The binder, a nanobody, covers a patch of helices and neighbouring loops on a KTSC domain-containing protein from Bacteroidota. Every structure and outcome here comes from prediction rather than measurement.

Target sequence: MPSSVVSSYSYDGDTETLRITYVSGMVYDYKKVPLEVYQAMKATTSKGTFLNKYIKGNFEFERVEGSVRHALRPPGGPVRSG

Starting binder: QVQLQESGGGLVQPGGSLRLSCAASGFTSDILMMSWVRQAPGEGREWVSSIMWSNGNTYYADSVKGRFTIARDNVKNTLYLLMDSLKSDDTAVYYCARLYKKPGTSSWGQGTQVTVSS

Predicted starting complex, target first:
């Protein structure tokens, strides 16, 4: 299974959207996350544990399209060579 | 509508201690987290500490870690912030916040002033 270890994160206060990039390359947008939740997450040493316990299952989310572990290239380039 | 009422603020010397209280009425079973947030004059809000309501796990900002303790009393529905080794940088209005599991549903108290000055 891919790790739930957080690679990077960002927070948009205007939309209250928490964007999480996992080390697997997967990206999720968690919606309507209050600033205080984001700040508590920043303060912990284990972001993945915090997300699993308190954010997943408590906030709506969307997987960001194109955020899979990237083996894909942008459109318009040759797709060759196996 | 649920009300949060902070108390316990005041004037204290550097190195001193205070205990803030936040009395909550109308609790529901959907509480995710309660927090202390502070705001100094002319500054934005600064998160201080949170406690997860279901399991009691606590979290602290680096600026207060080791000096402040967040605690709860489930019988009295009261949140506390025990502040030790206070510094002038801790001067602020301290707010109690209650966050429900449903996004966008939160309530805040009126705040209590803490002033650390010699």
């Amino acid at each position: 299974m891919p790790s739930s270890v957080v690679s990077s994160y960002s927070y948009d206060g205007d939309t209250e959207t928490l964007r999480i990039t996992y080390v697997s390359g997967m990206v999720y947008d968690y919606k309507k996350v209050p600033l205080e939740v984001y700040q508590a997450m920043k303060a912990t040493t284990s972001k993945g544990t915090f997300l699993n316990k308190y954010i997943k299952g408590n906030f709506e989310f969307e997987r960001v399209e194109g955020s899979v572990r990237h083996a894909l290239r942008p459109p318009g380039g040759p797709v060759r060579s196996g | 509508q649920v009300q949060l009422q902070e108390s316990g603020g005041g004037l204290v010397q550097p190195g001193g201690s205070l205990r803030l209280s936040c009395a909550a009425s109308g609790f529901t079973s959907d509480i995710l987290m309660m927090s202390w947030v502070r705001q100094a004059p002319g500054e934005g809000r600064e998160w201080v500490s949170s406690i997860m309501w279901s399991n009691g796990n606590t979290y602290y900002a680096d600026s207060v870690k080791g000096r402040f303790t967040i605690a709860r009393d489930n019988v009295k529905n009261t949140l506390y912030l025990l502040m030790d080794s206070l510094k002038s940088d801790d001067t602020a209005v301290y707010y109690c916040a209650r966050l429900y599991k449903k996004p966008g549903t939160s309530s805040w108290g009126q705040g209590t002033q803490v002033t650390v000055s010699s």

Residues are numbered sequentially along each chain, not by an antibody scheme. Every mutation is in the binder, and each trial is built on and compared with the parent sequence, the best design so far.

Problem: Framework residues S35 and S50 graze target E36 and A40, respectively. I need a binder at least as good as the parent sequence. Does S35N+S50K clear that bar?

Solution: No, it is predicted to fall short, with no reliable pose. Larger side chains may crowd the target helix, though neither mutation can be blamed alone.

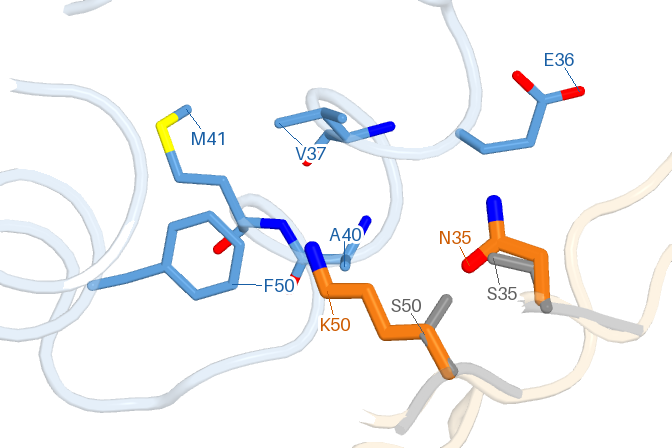
S35N+S50K laid onto the parent's pose near target E36, A40 and F50, with old side chains gray, new ones orange and target residues blue. Each close-up shows one of several predicted models, with close polar atoms joined by dashes; a bond that most other predictions lack is treated as absent in the text.

Problem: Binder S35 lies at the edge of target E36, and K101 in CDR3 brushes target N58. Consider S35E+K101S. Does it raise, lower, or preserve binding?

Solution: It lowers predicted binding and leaves the pose uncertain. The glutamate may repel target E36, but K101S could also contribute.

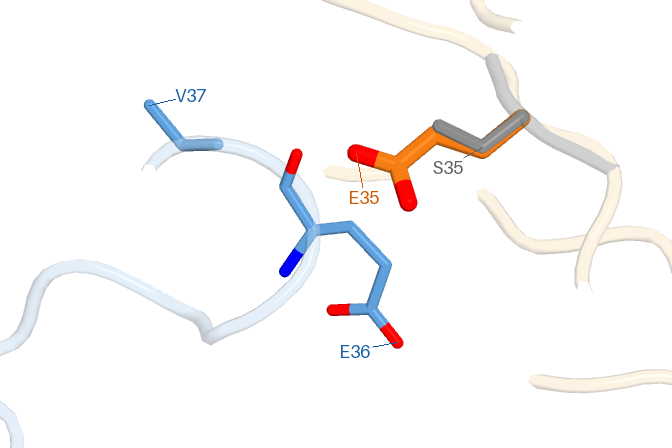
S35E laid onto the parent's pose beside target E36 and V37.

Problem: M52 in CDR2 rests against target F50 and Y54. Does the M52V variant bind more tightly than the parent sequence?

Solution: No, modelled binding is essentially unchanged, so M52 stays. Valine reaches only target Y54, while binder M33 trades target E36 for F50, perhaps compensating for the shorter side chain.

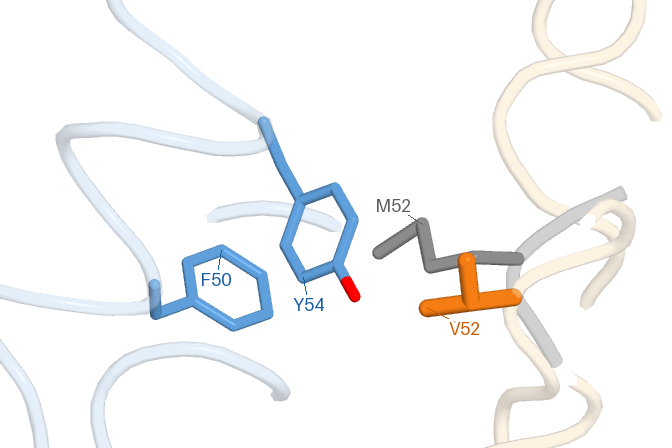
M52V beside target F50 and Y54.

Problem: M33 in CDR1 lies against target E36 and V37, and P103 in CDR3 skims target K32 and N58. What's the likely effect of M33L+P103S?

Solution: Likely a loss in predicted binding, with no dependable placement. Branched leucine may fit the helix less well than flexible methionine, although this trial does not separate the mutations.

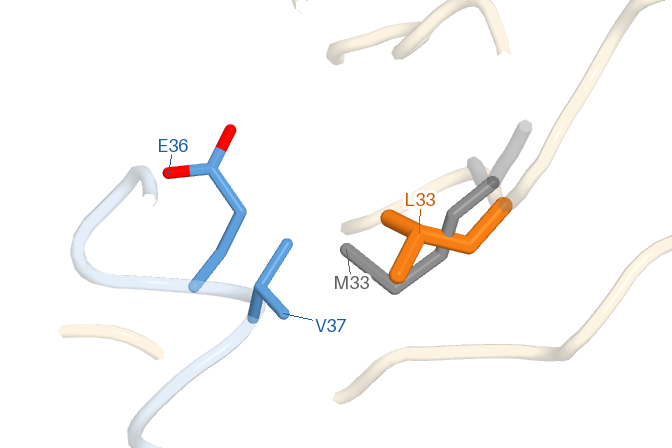
M33L beside target E36 and V37.

Problem: Y59 in CDR2 sits against target A40, T44, F50 and Y54, hydrogen-bonding to the last. Is it true that Y59E would leave binding unaffected?

Solution: No, binding is expected to drop, and no convincing pose emerges. A charged carboxylate is probably a poor substitute for a ring on this largely nonpolar patch.

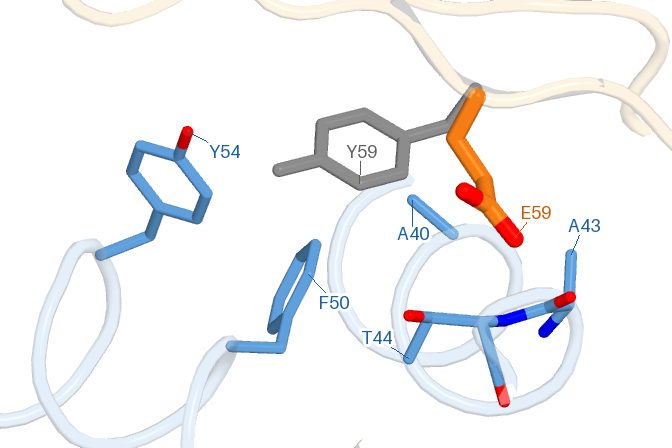
Y59E laid onto the parent's pose near target A40, T44, F50 and Y54.

Problem: Binder M33 contacts target E36 and V37, while binder M52 contacts target F50 and Y54. Is binding preserved in the M33L+M52P variant?

Solution: No, predicted binding is reduced and the pose is unresolved. Proline may distort CDR2, and M33L appears in a second losing pair, but neither is tested alone.

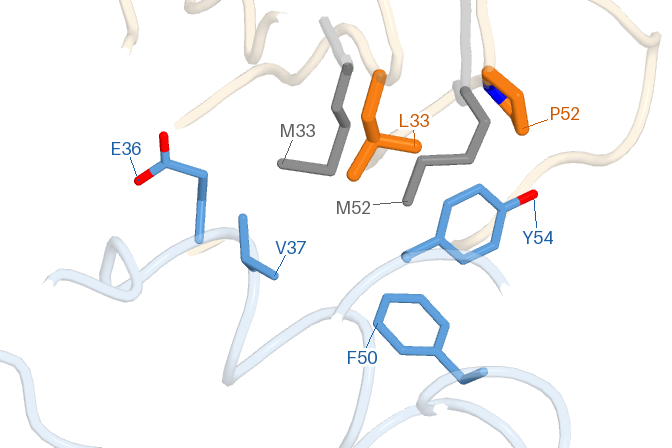
M33L+M52P with target E36, V37, F50 and Y54.

Problem: N57 in CDR2 hydrogen-bonds to target Y54. I need to at least match the parent sequence. Does N57R clear that bar?

Solution: No, it falls short in the prediction and cannot be placed reliably. Arginine may be too long to keep that bond, and it could repel target K53.

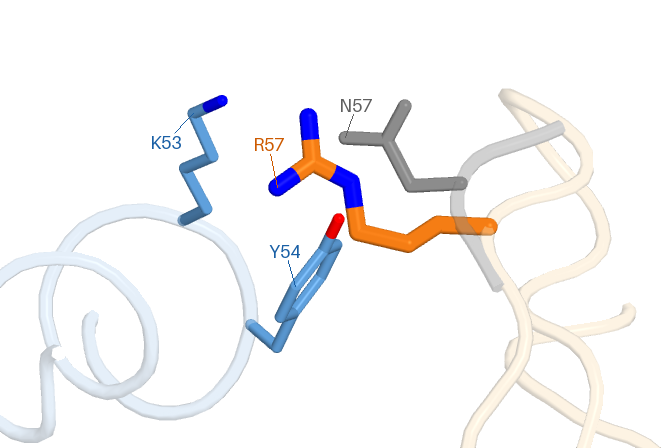
N57R near target K53 and Y54.

Problem: Binder K101 makes only glancing contact with target N58. Consider K101R. Does it raise, lower, or preserve binding?

Solution: It preserves computed binding, and the parent keeps K101. Arginine brushes target K53, G57 and N58, so retaining the charge without adding a firm contact apparently changes little.

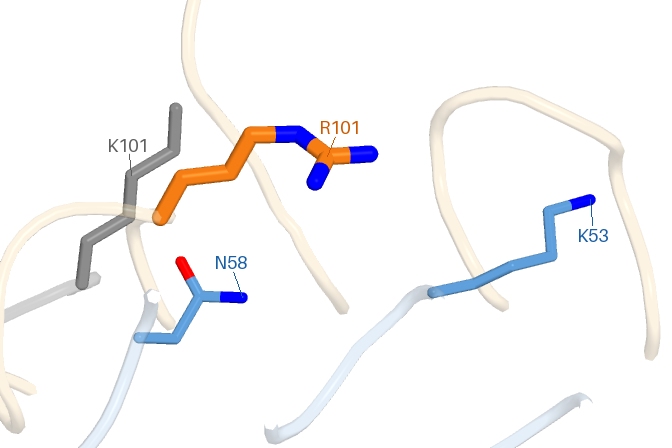
K101R near target K53 and N58.

Problem: Binder M33 leans on target E36 and V37. Does the M33Y variant bind more tightly than the parent sequence?

Solution: No, predicted binding is weaker, with no trustworthy pose. This single mutation suggests that a bulky, rigid ring fits poorly where methionine meets the helix.

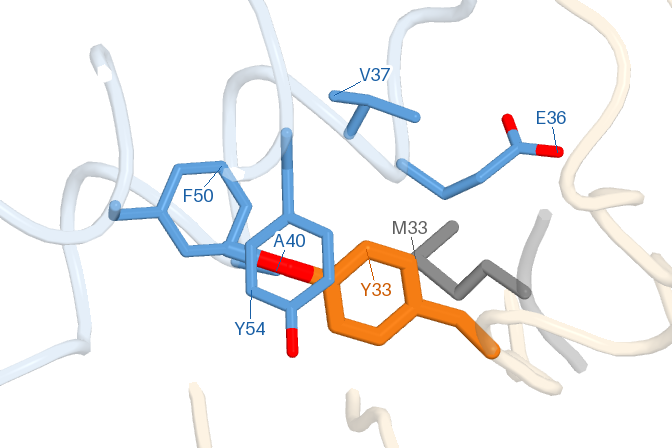
M33Y with target E36, V37, A40, F50 and Y54.

Problem: N55 in CDR2 forms a hydrogen bond with target Y54. What's the likely effect of N55V?

Solution: Likely no real change in modelled binding, and the mutation is not kept. Valine loses the bond and only grazes target Y54, suggesting that this bond contributes little by itself.

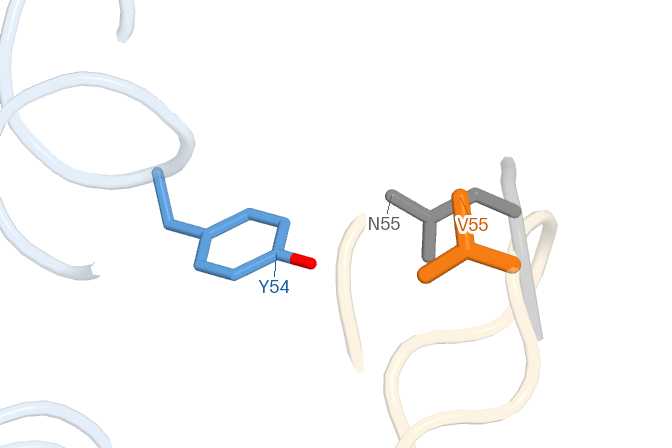
N55V beside target Y54.

Problem: Binder N55, with its hydrogen bond to target Y54, is still in place. Is it true that N55D would leave binding unaffected?

Solution: No, predicted binding rises sharply, and N55D enters the parent sequence. Aspartate keeps the hydrogen bond, presses against target Y54 and forms a salt bridge with target K53. Since its shape resembles asparagine's and neutral valine makes no difference, the negative charge is the likely cause.

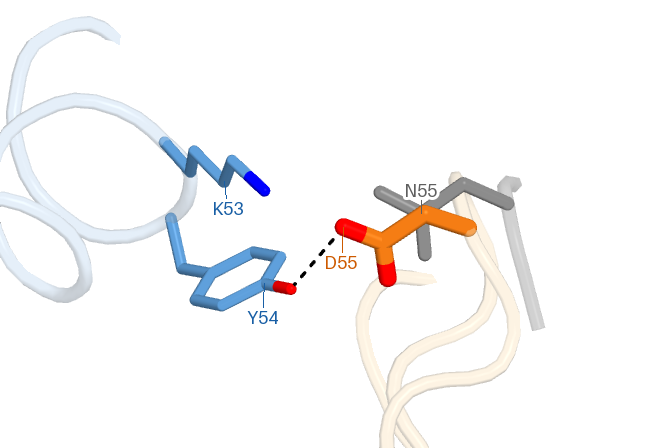
N55D beside target K53 and Y54.

Problem: In the new parent sequence, binder Y59 covers target A40, T44 and F50. Is binding preserved in the Y59R variant?

Solution: No, computed binding is reduced. Arginine lies along target A40, A43 and T44 and hydrogen-bonds to T44, but it leaves F50. The new bond probably does not repay the lost aromatic packing.

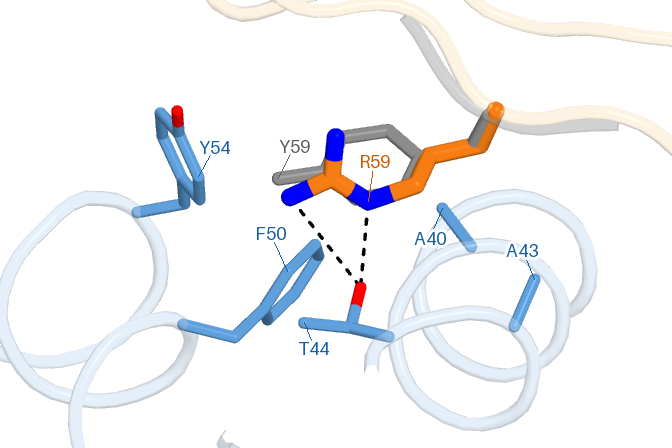
Y59R with target A40, A43, T44 and F50.

Problem: Binder S50 lightly touches target E36 and A40. I need a design no worse than the parent sequence. Does S50M clear that bar?

Solution: No, it is predicted to fall far short. Methionine reaches target A40 and F50, but binder W47 loses its packing against target E36, and binder Y59 loses target A40. The larger side chain seems to wedge its neighbours away from the helix.

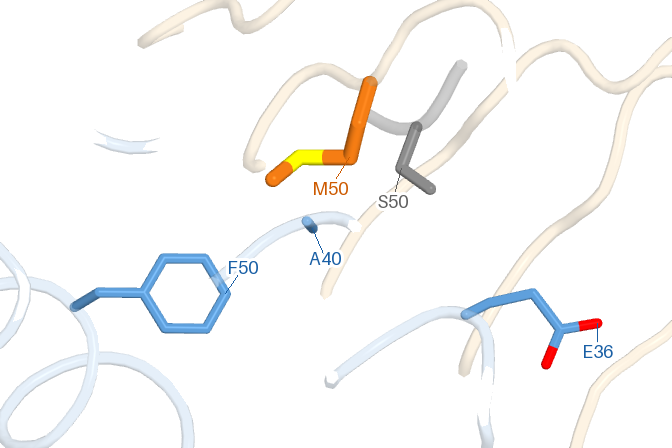
S50M with target E36, A40 and F50.

Problem: L32 in CDR1 nestles against target Y54 and F59, and G104 in CDR3 skims target P34. Consider L32V+G104L. Does it raise, lower, or preserve binding?

Solution: It lowers predicted binding. The valine meets target N58 instead of the two rings, and the new leucine contacts target K32 and F59. Binder K101 gains a hydrogen bond to target N58, while binder V37 loses target E36. The lost packing may outweigh the gains, but each mutation's share is unknown.

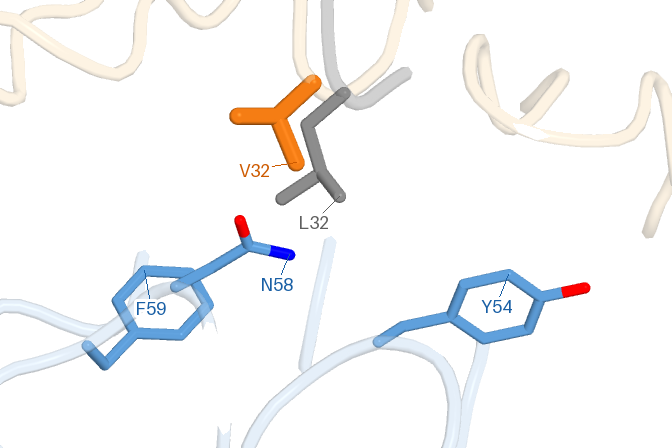
L32V with target Y54, N58 and F59.

Problem: Binder Y59 rests on target A40, T44 and F50, while binder P103 now has no consistent target contact. Does Y59F+P103S bind more tightly than the parent sequence?

Solution: Yes, it is predicted to bind more tightly, and both mutations carry forward. Phenylalanine keeps the same partners, serine grazes target F59, and binder L32 gains contact with target N58. The tyrosine hydroxyl looks dispensable and removing proline may relax CDR3, but neither mutation can take sole credit.

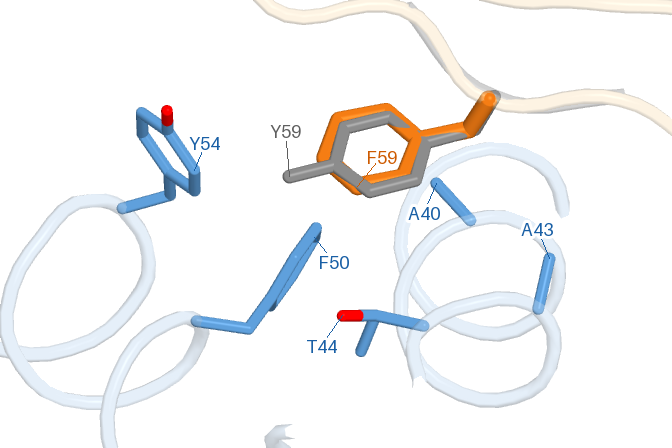
Y59F with target A40, T44, F50 and Y54.

Problem: K102 in CDR3 only brushes target G57 and N58. What's the likely effect of K102A?

Solution: Likely a loss in computed binding, so K102 stays. Alanine makes no lasting contact with the target, though the lysine's faint contacts do not really explain the drop.

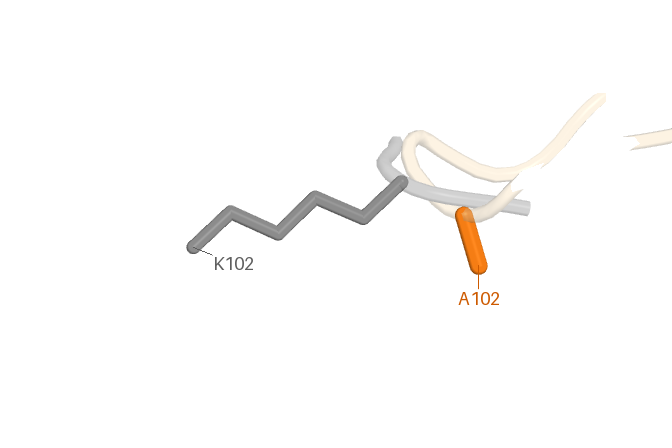
K102A, with the parent binder laid onto the variant's pose.

Problem: L99 in CDR3 sits against target P34. Is it true that L99Q would leave binding unaffected?

Solution: No, binding is predicted to rise, and L99Q is kept. Glutamine contacts target P34, E36 and V37. Binder M52 gains target F50, binder K101 settles against target N58, and binder K102 forms a backbone-to-backbone hydrogen bond with N58. Meanwhile, binder L32 leaves target N58, and binder D55 loses its salt bridge to target K53. A polar amide may suit the surroundings of target E36 better than leucine does, letting CDR3 sit closer.

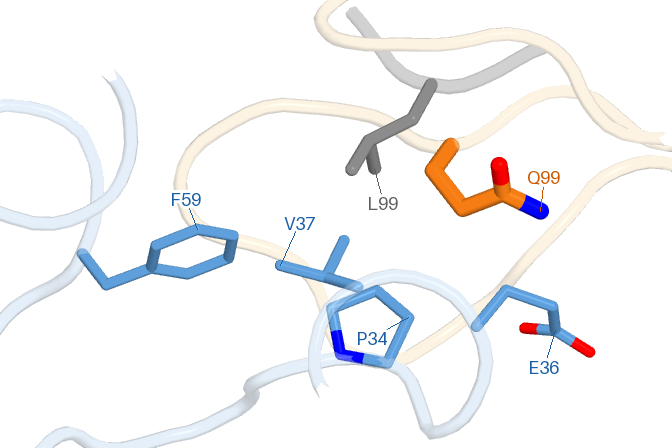
L99Q with target P34, E36 and V37.

The best design overall carries N55D+Y59F+L99Q+P103S and ranks far above the start, with a confidently predicted interface.

Final binder: QVQLQESGGGLVQPGGSLRLSCAASGFTSDILMMSWVRQAPGEGREWVSSIMWSDGNTFYADSVKGRFTIARDNVKNTLYLLMDSLKSDDTAVYYCARQYKKSGTSSWGQGTQVTVSS

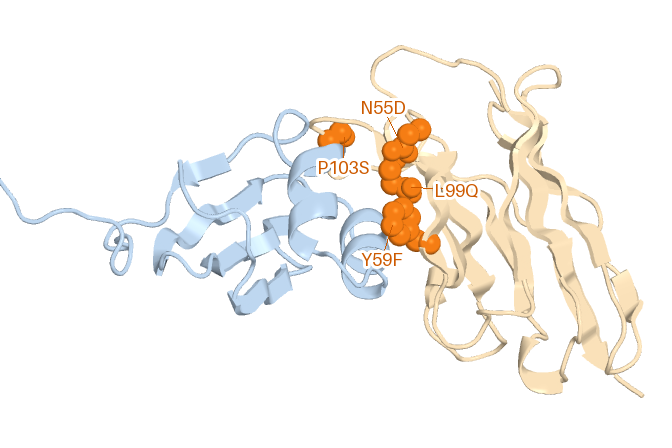
The final complex, with the target pale blue, the binder pale orange and side chains that differ from the start as orange spheres.

Against this target, the predictions favor nonpolar side chains over the helices: flexible binder M33 on target E36 and V37, binder W47 along target E36, Q39, A40 and A43, and an aromatic ring at binder position 59 over target A40, T44 and F50. Around target Y54, they favor methionine or valine at binder position 52, aspartate at 55 and a hydrogen-bonding asparagine at 57, although the aspartate's salt bridge is absent from the final model.

Along the target's loops, the favored design sets binder L32 against target F59 and a polar Q99 between target P34 and the helix. Binder K101 and K102 engage target N58, binder G104 makes a backbone hydrogen bond with target K32, and binder S106 and W108 meet helical target E36.

The predictions argue against a charged residue at binder position 59, tyrosine at 33, arginine at 57, alanine at 102 and, especially, bulk at 50. Serine also looks the safer choice at 35, though that evidence comes only from paired mutations.